# Designing a minibinder for an HPr-rel-A system PqqD family protein

The target is an HPr-rel-A system PqqD family protein from Betaproteobacteria.

Target sequence: MKWQVIPDQVVNCCSWDDEFVFYNKLSGDTHLLDSTATQILLELRQSPLNVLSLTEVLAPRLQAKMVTYEEFFFQIEHLLNELNTLGLIEFS

Starting binder: GSSEKYTLIKNPDGSVIIRLDGQPKVLRVHPVNAPLTKKSLKAIIKFYKKLSKDYPDEELIVQ

Co-folded model of the target and the binder:
């Protein structure tokens, strides 16, 4: 099962440091994403990915030294569920 | 700046409503793994003002 960004529904806005603000035209909501959530969205914009593939792609960039791979995997899975709840991503 | 006055209301679901003084509409912000800081608030308020200017016919939807 792969995740994808809901197409044509998100208007990019601005970024600072490693944080990002997305405006969702369909919901009218604004989302403040940290670096990890931002990178998840940007990767899924390029192509649909399952949680395992997404974790493998992001771990070299974002996994903190004090965090195990399993802990990072669960962080990614949790963020995917939050992003889905907020209407930014869906299963493809 | 000190010229922007605003009110924050934190909702139980974790979302935050930002109302700028003198503005009839509010902005609802959902933090995702990101704390709402003074820096992020400034950036979000600038984004809101830019969005309203660049898309004047588009209503920002709030709950």
């Amino acid at each position: 099962m792969k995740w994808q960004v809901i197409p044509d529904q998100v208007v990019n806005c601005c970024s600072w440091d490693d944080e990002f603000v997305f405006y969702n035209k369909l919901s009218g909501d604004t989302h403040l994403l940290d670096s990890t959530a931002t990178q998840i969205l940007l990767e899924l914009r390029q192509s649909p990915l399952n949680v395992l593939s997404l974790t493998e792609v992001l771990a070299p960039r974002l996994q903190a030294k004090m965090v195990t791979y399993e802990e990072f995997f669960f962080q990614i899975e949790h963020l995917l569920n939050e992003l889905n709840t907020l209407g930014l991503i869906e299963f493809s | 700046g000190s010229s922007e006055k605003y009110t924050l209301i934190k909702n139980p679901d974790g979302s935050v409503i930002i109302r700028l003084d003198g503005q009839p509409k509010v902005l609802r912000v959902h933090p995702v793994n990101a704390p709402l800081t003074k820096k992020s608030l400034k950036a979000i308020i600038k984004f809101y003002k830019k969005l309203s200017k660049d898309y004047p016919d588009e209503e920002l939807i709030v709950q």

All structures and effects described here come from computation, and none has been measured in an experiment.

## The binder's strands, helix and tail

What do L20→V and E58→D do to the starting binder, which serves as the first reference? L20 has no steady target contact, while E58 forms a salt bridge with target K25. The pair is predicted to be harmless, and the reference stays. Neither new residue holds a contact, suggesting that this bridge contributes little.

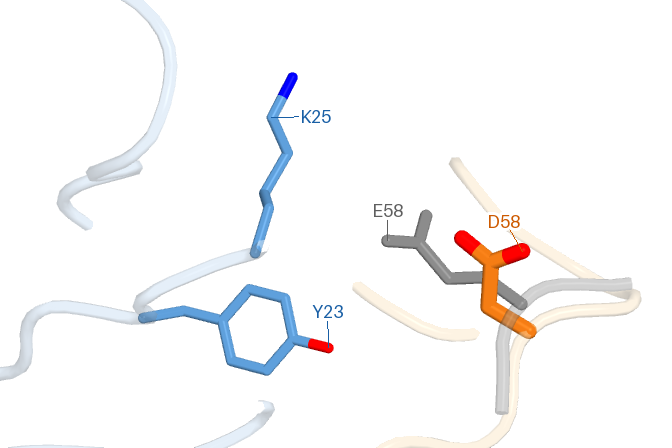
E58→D near target Y23 and K25, with the old side chain gray, the new one orange and target residues blue. Here and below, any dashes link polar atoms that lie close in one sampled model; some don't hold up in repeat predictions, and the text doesn't count them.

How does the binder take R28→F, L36→F, K39→P and F47→I? R28 pairs its backbone with target T30, and L36 grazes target L32. K39 meets target W16 and D17, while F47 covers target C13, C14, V21, Y23 and T30. Predicted binding is far weaker. No reliable pose emerges; a helix-disrupting proline and the loss of F47's broad ring are both plausible causes.

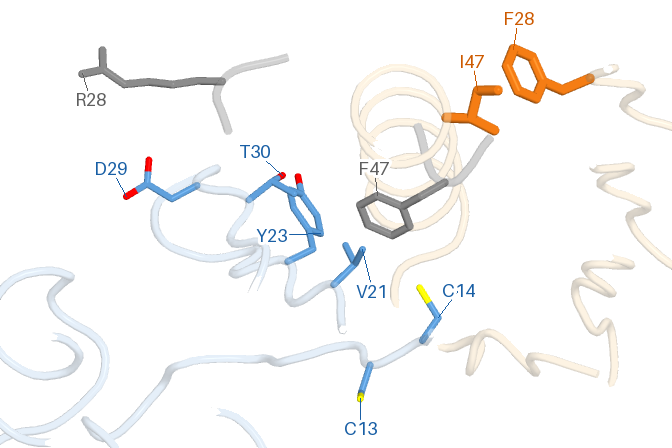
F47→I and R28→F with target C13, C14, V21, Y23, D29 and T30.

What about R28→L, V32→E, A43→L and Y55→R? R28 and V32 make backbone hydrogen bonds to the target, and V32 also rests on target L33. A43 lies against target W16, and Y55 brushes target V11. This variant is far inferior by the score. Its placement is uncertain, though a charge at the largely hydrophobic site of V32 may contribute.

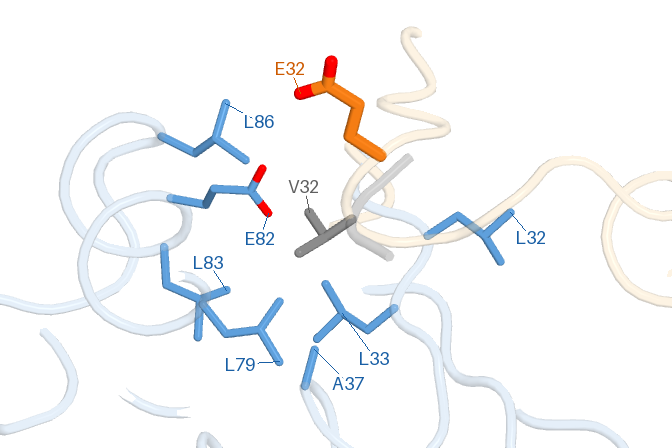
V32→E, laid onto the reference pose, with target L32, L33, A37, L79, E82, L83 and L86.

Does it matter if V32→R accompanies S40→V? V32 bonds to the backbone of target L32 and D34, and S40 touches target W16. The combination is expected to reduce affinity. Again there is no dependable pose. Position 32 may dislike either charge, but neither variant tests that alone.

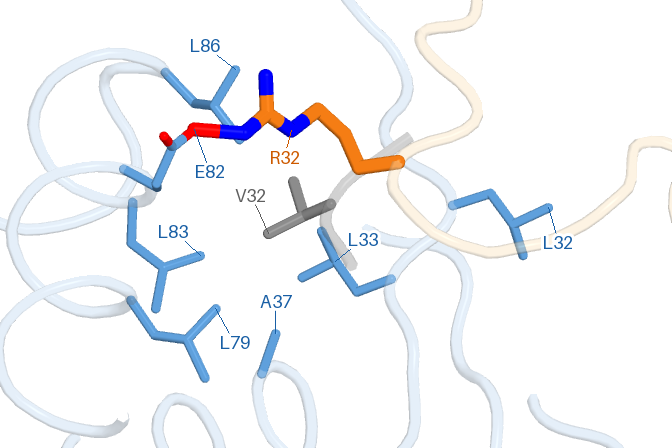
V32→R with target L32, L33, A37, L79, E82, L83 and L86.

What follows from P31→F, Y48→R, E58→D and I61→L? P31 and I61 only skim target L32 and Y23, respectively; Y48 has no lasting contact, and E58 pairs with target K25. The set is predicted to be helpful, and all four enter the reference. F31 now packs against target L32, L61 packs against target Y23, and D58 hydrogen-bonds to that tyrosine. R48 stays out of contact, while binder L60 moves from target Y23 to S27 and G28. Fuller hydrophobic packing may explain the gain, though credit cannot be divided.

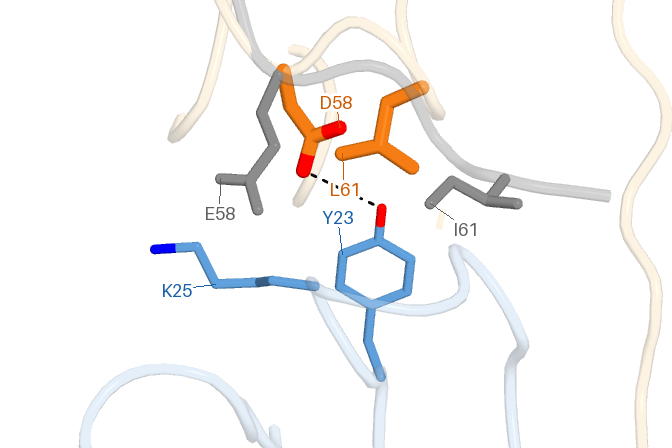
I61→L and E58→D with target Y23 and K25, the old binder laid onto the new pose.

## The helix face and the paired strand

How do F31→M, K39→R, S40→A and A43→L compare? F31 rests on target L32, which S40 just reaches; K39 pairs with target D17, and A43 touches target W16. Predicted binding is essentially unchanged, so the reference stands. M31, R39 and L43 keep the same partners, and A40 packs against target L32. Preserving hydrophobic character and charge probably preserves their roles.

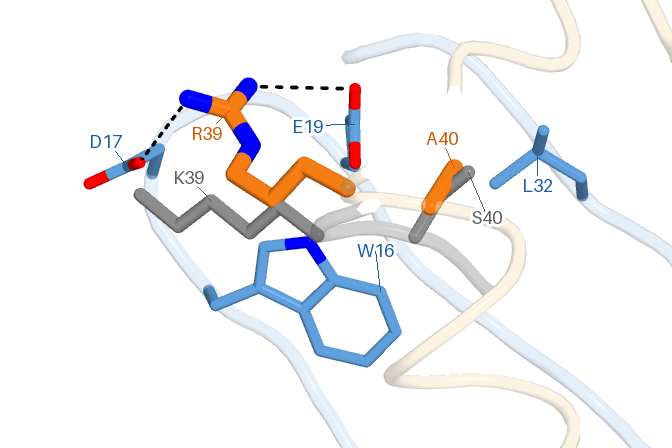
K39→R and S40→A with target W16, D17, E19 and L32.

What happens with R28→L and H30→F? R28 forms a salt bridge with target D29. H30 hydrogen-bonds to the same aspartate and lies against target H31 and L86. The pair is computed to be neutral and is not retained. Both polar links disappear, but the backbone bonds survive and F30 keeps the histidine's packing partners. Strand pairing and ring packing may be enough here.

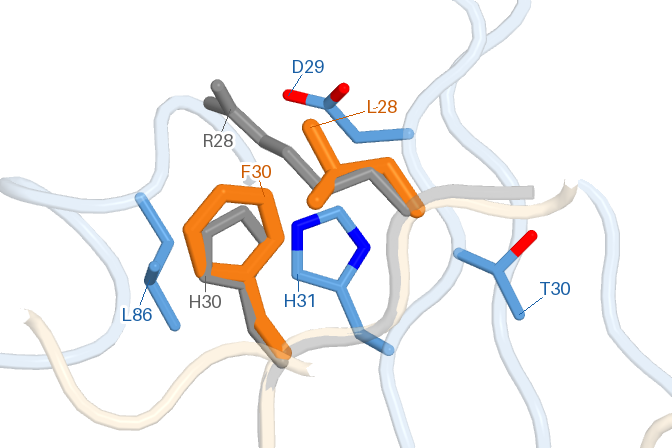
H30→F and R28→L with target D29, T30, H31 and L86.

Does N33→R change anything? N33 hydrogen-bonds to target D34. The substitution is predicted to be harmless, without displacing the reference. R33 makes a salt bridge with target D34 and reaches target L79, but binder L60 and L61 lose their packing, which may offset the gain.

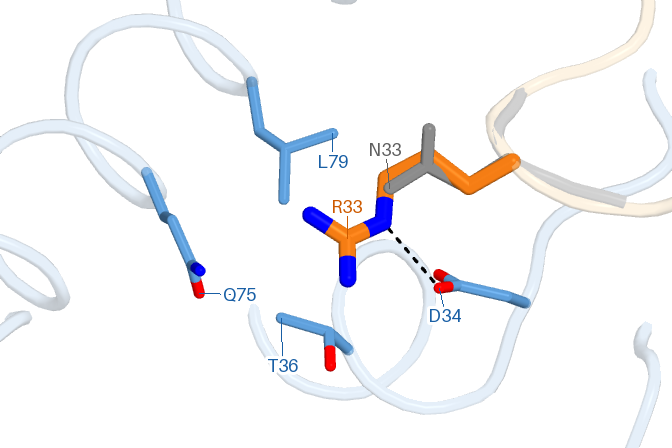
N33→R with target D34, T36, Q75 and L79.

Where do S40→K and L61→Y lead? S40 lightly touches target L32, and L61 sits against target Y23. The variant is inferior by the score. K40 gains target W16 and a salt bridge with target E19, yet Y61 hardly reaches target Y23, and binder F47 loses target C14 and V21. The new bridge apparently cannot make up for looser packing.

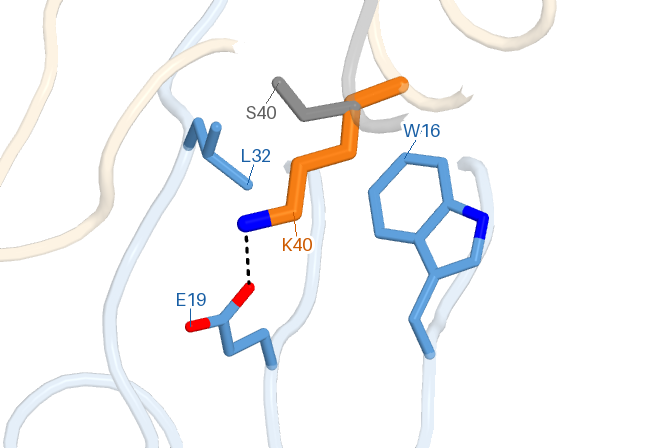
S40→K with target W16, E19 and L32.

What is the effect of R28→K alone? The arginine both packs and pairs with target D29. The exchange is computed to be unfavorable. K28 keeps only the backbone bonds to target T30, and binder F47 and D58 also lose contacts. Since leucine is tolerated here alongside H30→F, the missing salt bridge may be only part of the explanation.

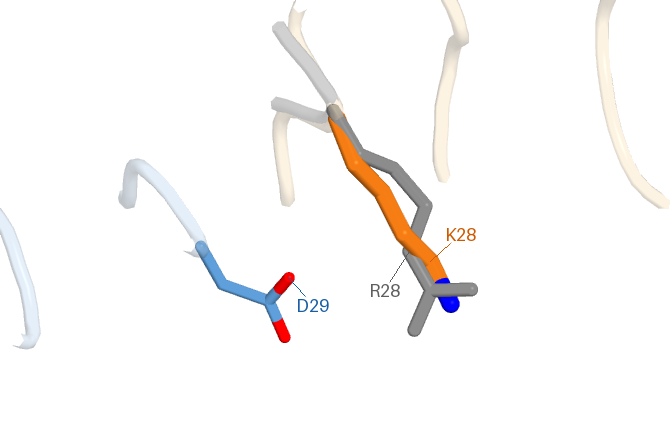
R28→K beside target D29.

And if R28→K comes with F31→I? The original residues engage target D29 and L32, respectively. Predicted binding is weaker than for the reference. I31 still packs on target L32, but K28 again misses target D29, and binder L60 and L61 lose contacts. Lysine alone is unfavorable, so isoleucine need not be at fault.

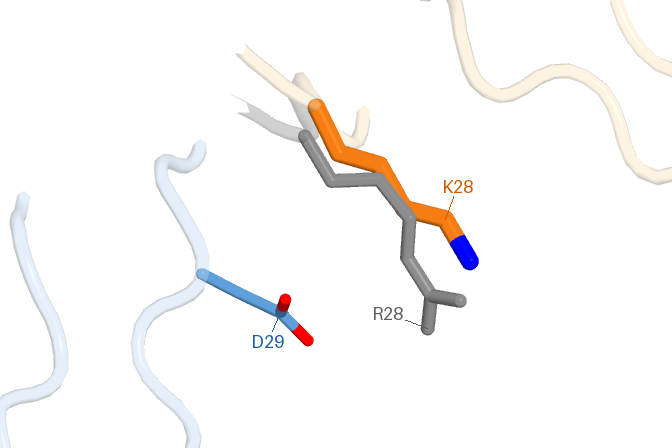
R28→K in this variant, with target D29.

How does K39→Y fare? K39 forms a salt bridge with target D17. The substitution is predicted to be harmful. Y39 packs against target W16 but gives up the charge pair. With arginine tolerated in an earlier combination, the position seems to prefer a positive charge.

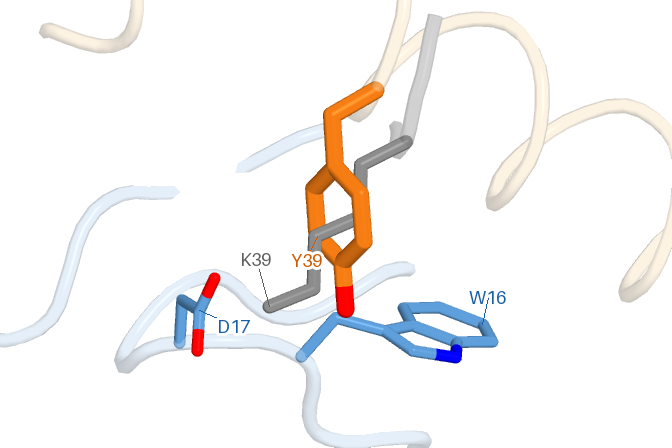
K39→Y with target W16 and D17.

## The binder's tail and its neighbors

What comes of R19→D and L60→H? R19 has no regular target partner, and L60 lies against target S27 and G28. Together they are expected to enhance affinity, and both join the reference. H60 keeps that packing and adds hydrogen bonds to the backbone of target K25 and L26. D19 makes no steady contact, so histidine is the likelier contributor, although an effect of the charge reversal is possible.

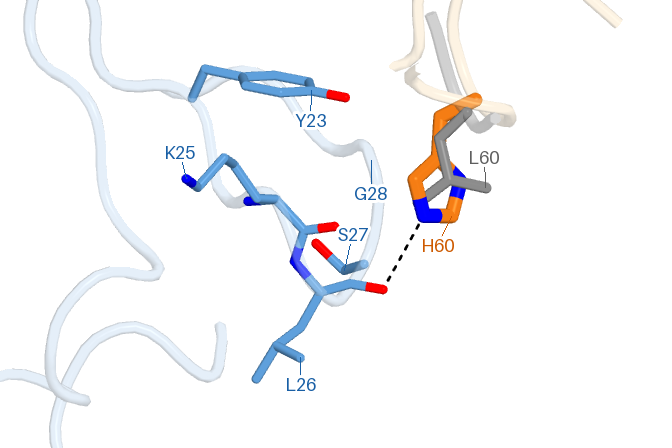
L60→H with target Y23, K25, L26, S27 and G28.

What do V32→I, F47→Y, K50→R and L61→D bring? V32 touches target L33 and A37, and F47 spans the target patch around V21 and Y23. K50 rests on target C13, and L61 on target Y23. The set is computed to be strongly unfavorable. I32 trades target A37 for L83 and L86, Y47 loses target N12 and F22, and R50 bonds to the backbone of target C13. D61 loses contact, and binder D58 no longer bonds to target Y23. Making this hydrophobic face more polar may be costly, but no substitution is isolated.

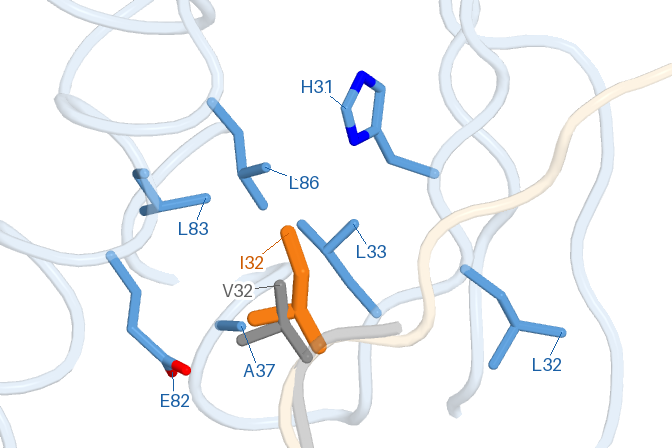
V32→I with target H31, L32, L33, A37, E82, L83 and L86.

What does H60→Q do? H60 bonds to the backbone of target K25 and L26 while covering S27 and G28. Glutamine is inferior by the score. It bonds to target K25 and G28 but loses L26 and S27. The flat histidine ring probably combines packing and hydrogen bonding better at this loop.

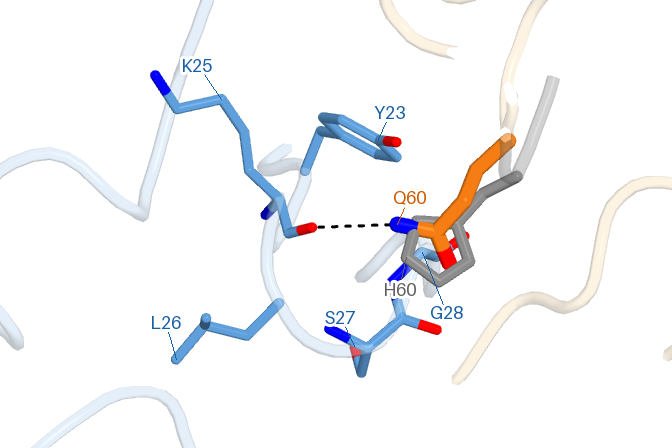
H60→Q with target Y23, K25, L26, S27 and G28.

## Around target T30 and V21

How does the strand substitution L27→M turn out? In the reference, L27 has no persistent target contact. Predicted binding is stronger, and the variant becomes the reference. M27 just brushes target T30, and binder V32 gains packing against target E82. These small shifts do not clearly explain the improvement.

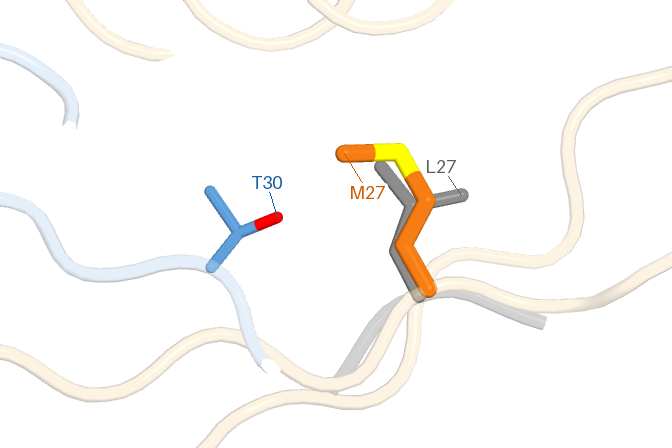
L27→M beside target T30.

What does A43→L do on its own? A43 sits in the helix against target W16. The substitution is expected to reduce affinity greatly. L43 reaches target V21 as well, but binder V32 loses target A37 and E82, and binder A34 loses target D34. Extra bulk may shift the binder, though its earlier tolerance in combination implies that the surroundings matter.

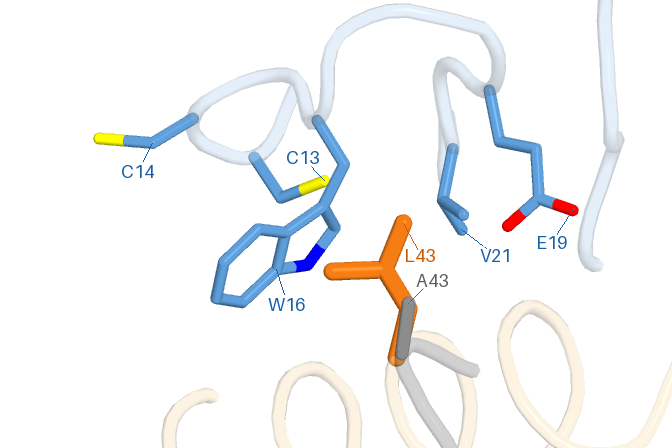
A43→L with target C13, C14, W16, E19 and V21.

And A43→L together with I44→L? A43 touches target W16, and I44 touches target V21. The pair is about level with the reference by the score and is not adopted. L43 now meets target S15 and V21, while L44 keeps target V21. I44→L thus offsets the large predicted penalty, perhaps because changing the neighbor's branching makes room.

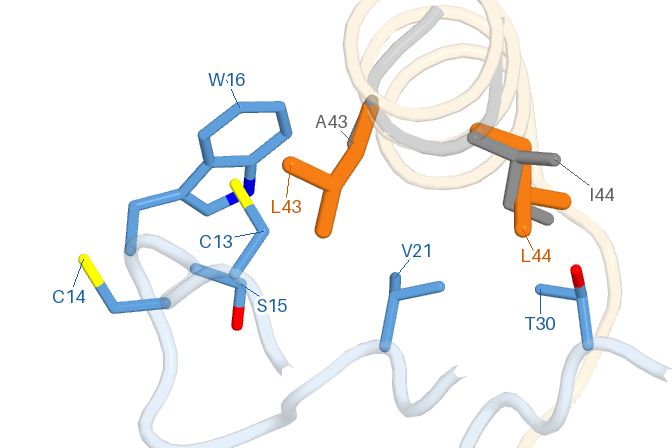
A43→L and I44→L with target C13, C14, S15, W16, V21 and T30.

## What the target wants from a binder

The best design carries R19→D, L27→M, P31→F, Y48→R, E58→D, L60→H and I61→L. It is far superior to the start by the score, and its modelled interface is confident.

Final binder: GSSEKYTLIKNPDGSVIIDLDGQPKVMRVHFVNAPLTKKSLKAIIKFRKKLSKDYPDDEHLVQ

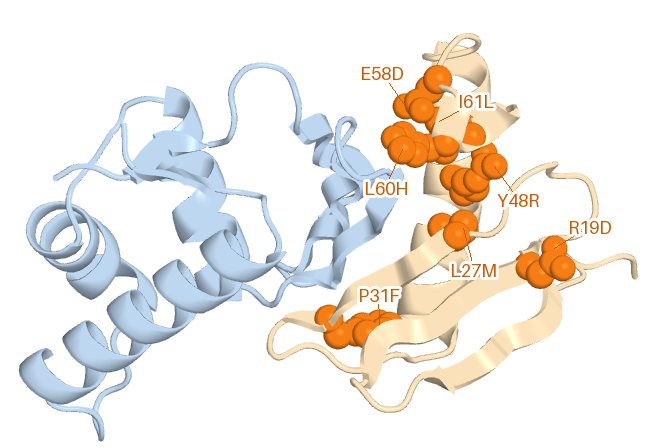
The final complex, with the target pale blue, the binder pale orange and side chains that differ from the start as orange spheres.

The predictions favor a strand in which binder positions 28, 30 and 32 pair with the backbone of target T30, L32 and D34. Suitable side chains are methionine at 27, arginine at 28, a ring at 30, a hydrophobic residue at 31 and valine at 32. On the binder's helix, they favor a positive charge at 39 facing target D17, small residues at 40 and 43 near target W16, and F47 over target V21 and Y23. In the tail, binder D58 and L61 hold target Y23, while H60 fits the target's K25–G28 loop.

The predictions argue against lysine at binder position 28, tyrosine at 39, glutamine at 60, and leucine at 43 without a neighboring adjustment. On evidence from combinations only, they also discourage a charge at 32 or 61 and replacing F47.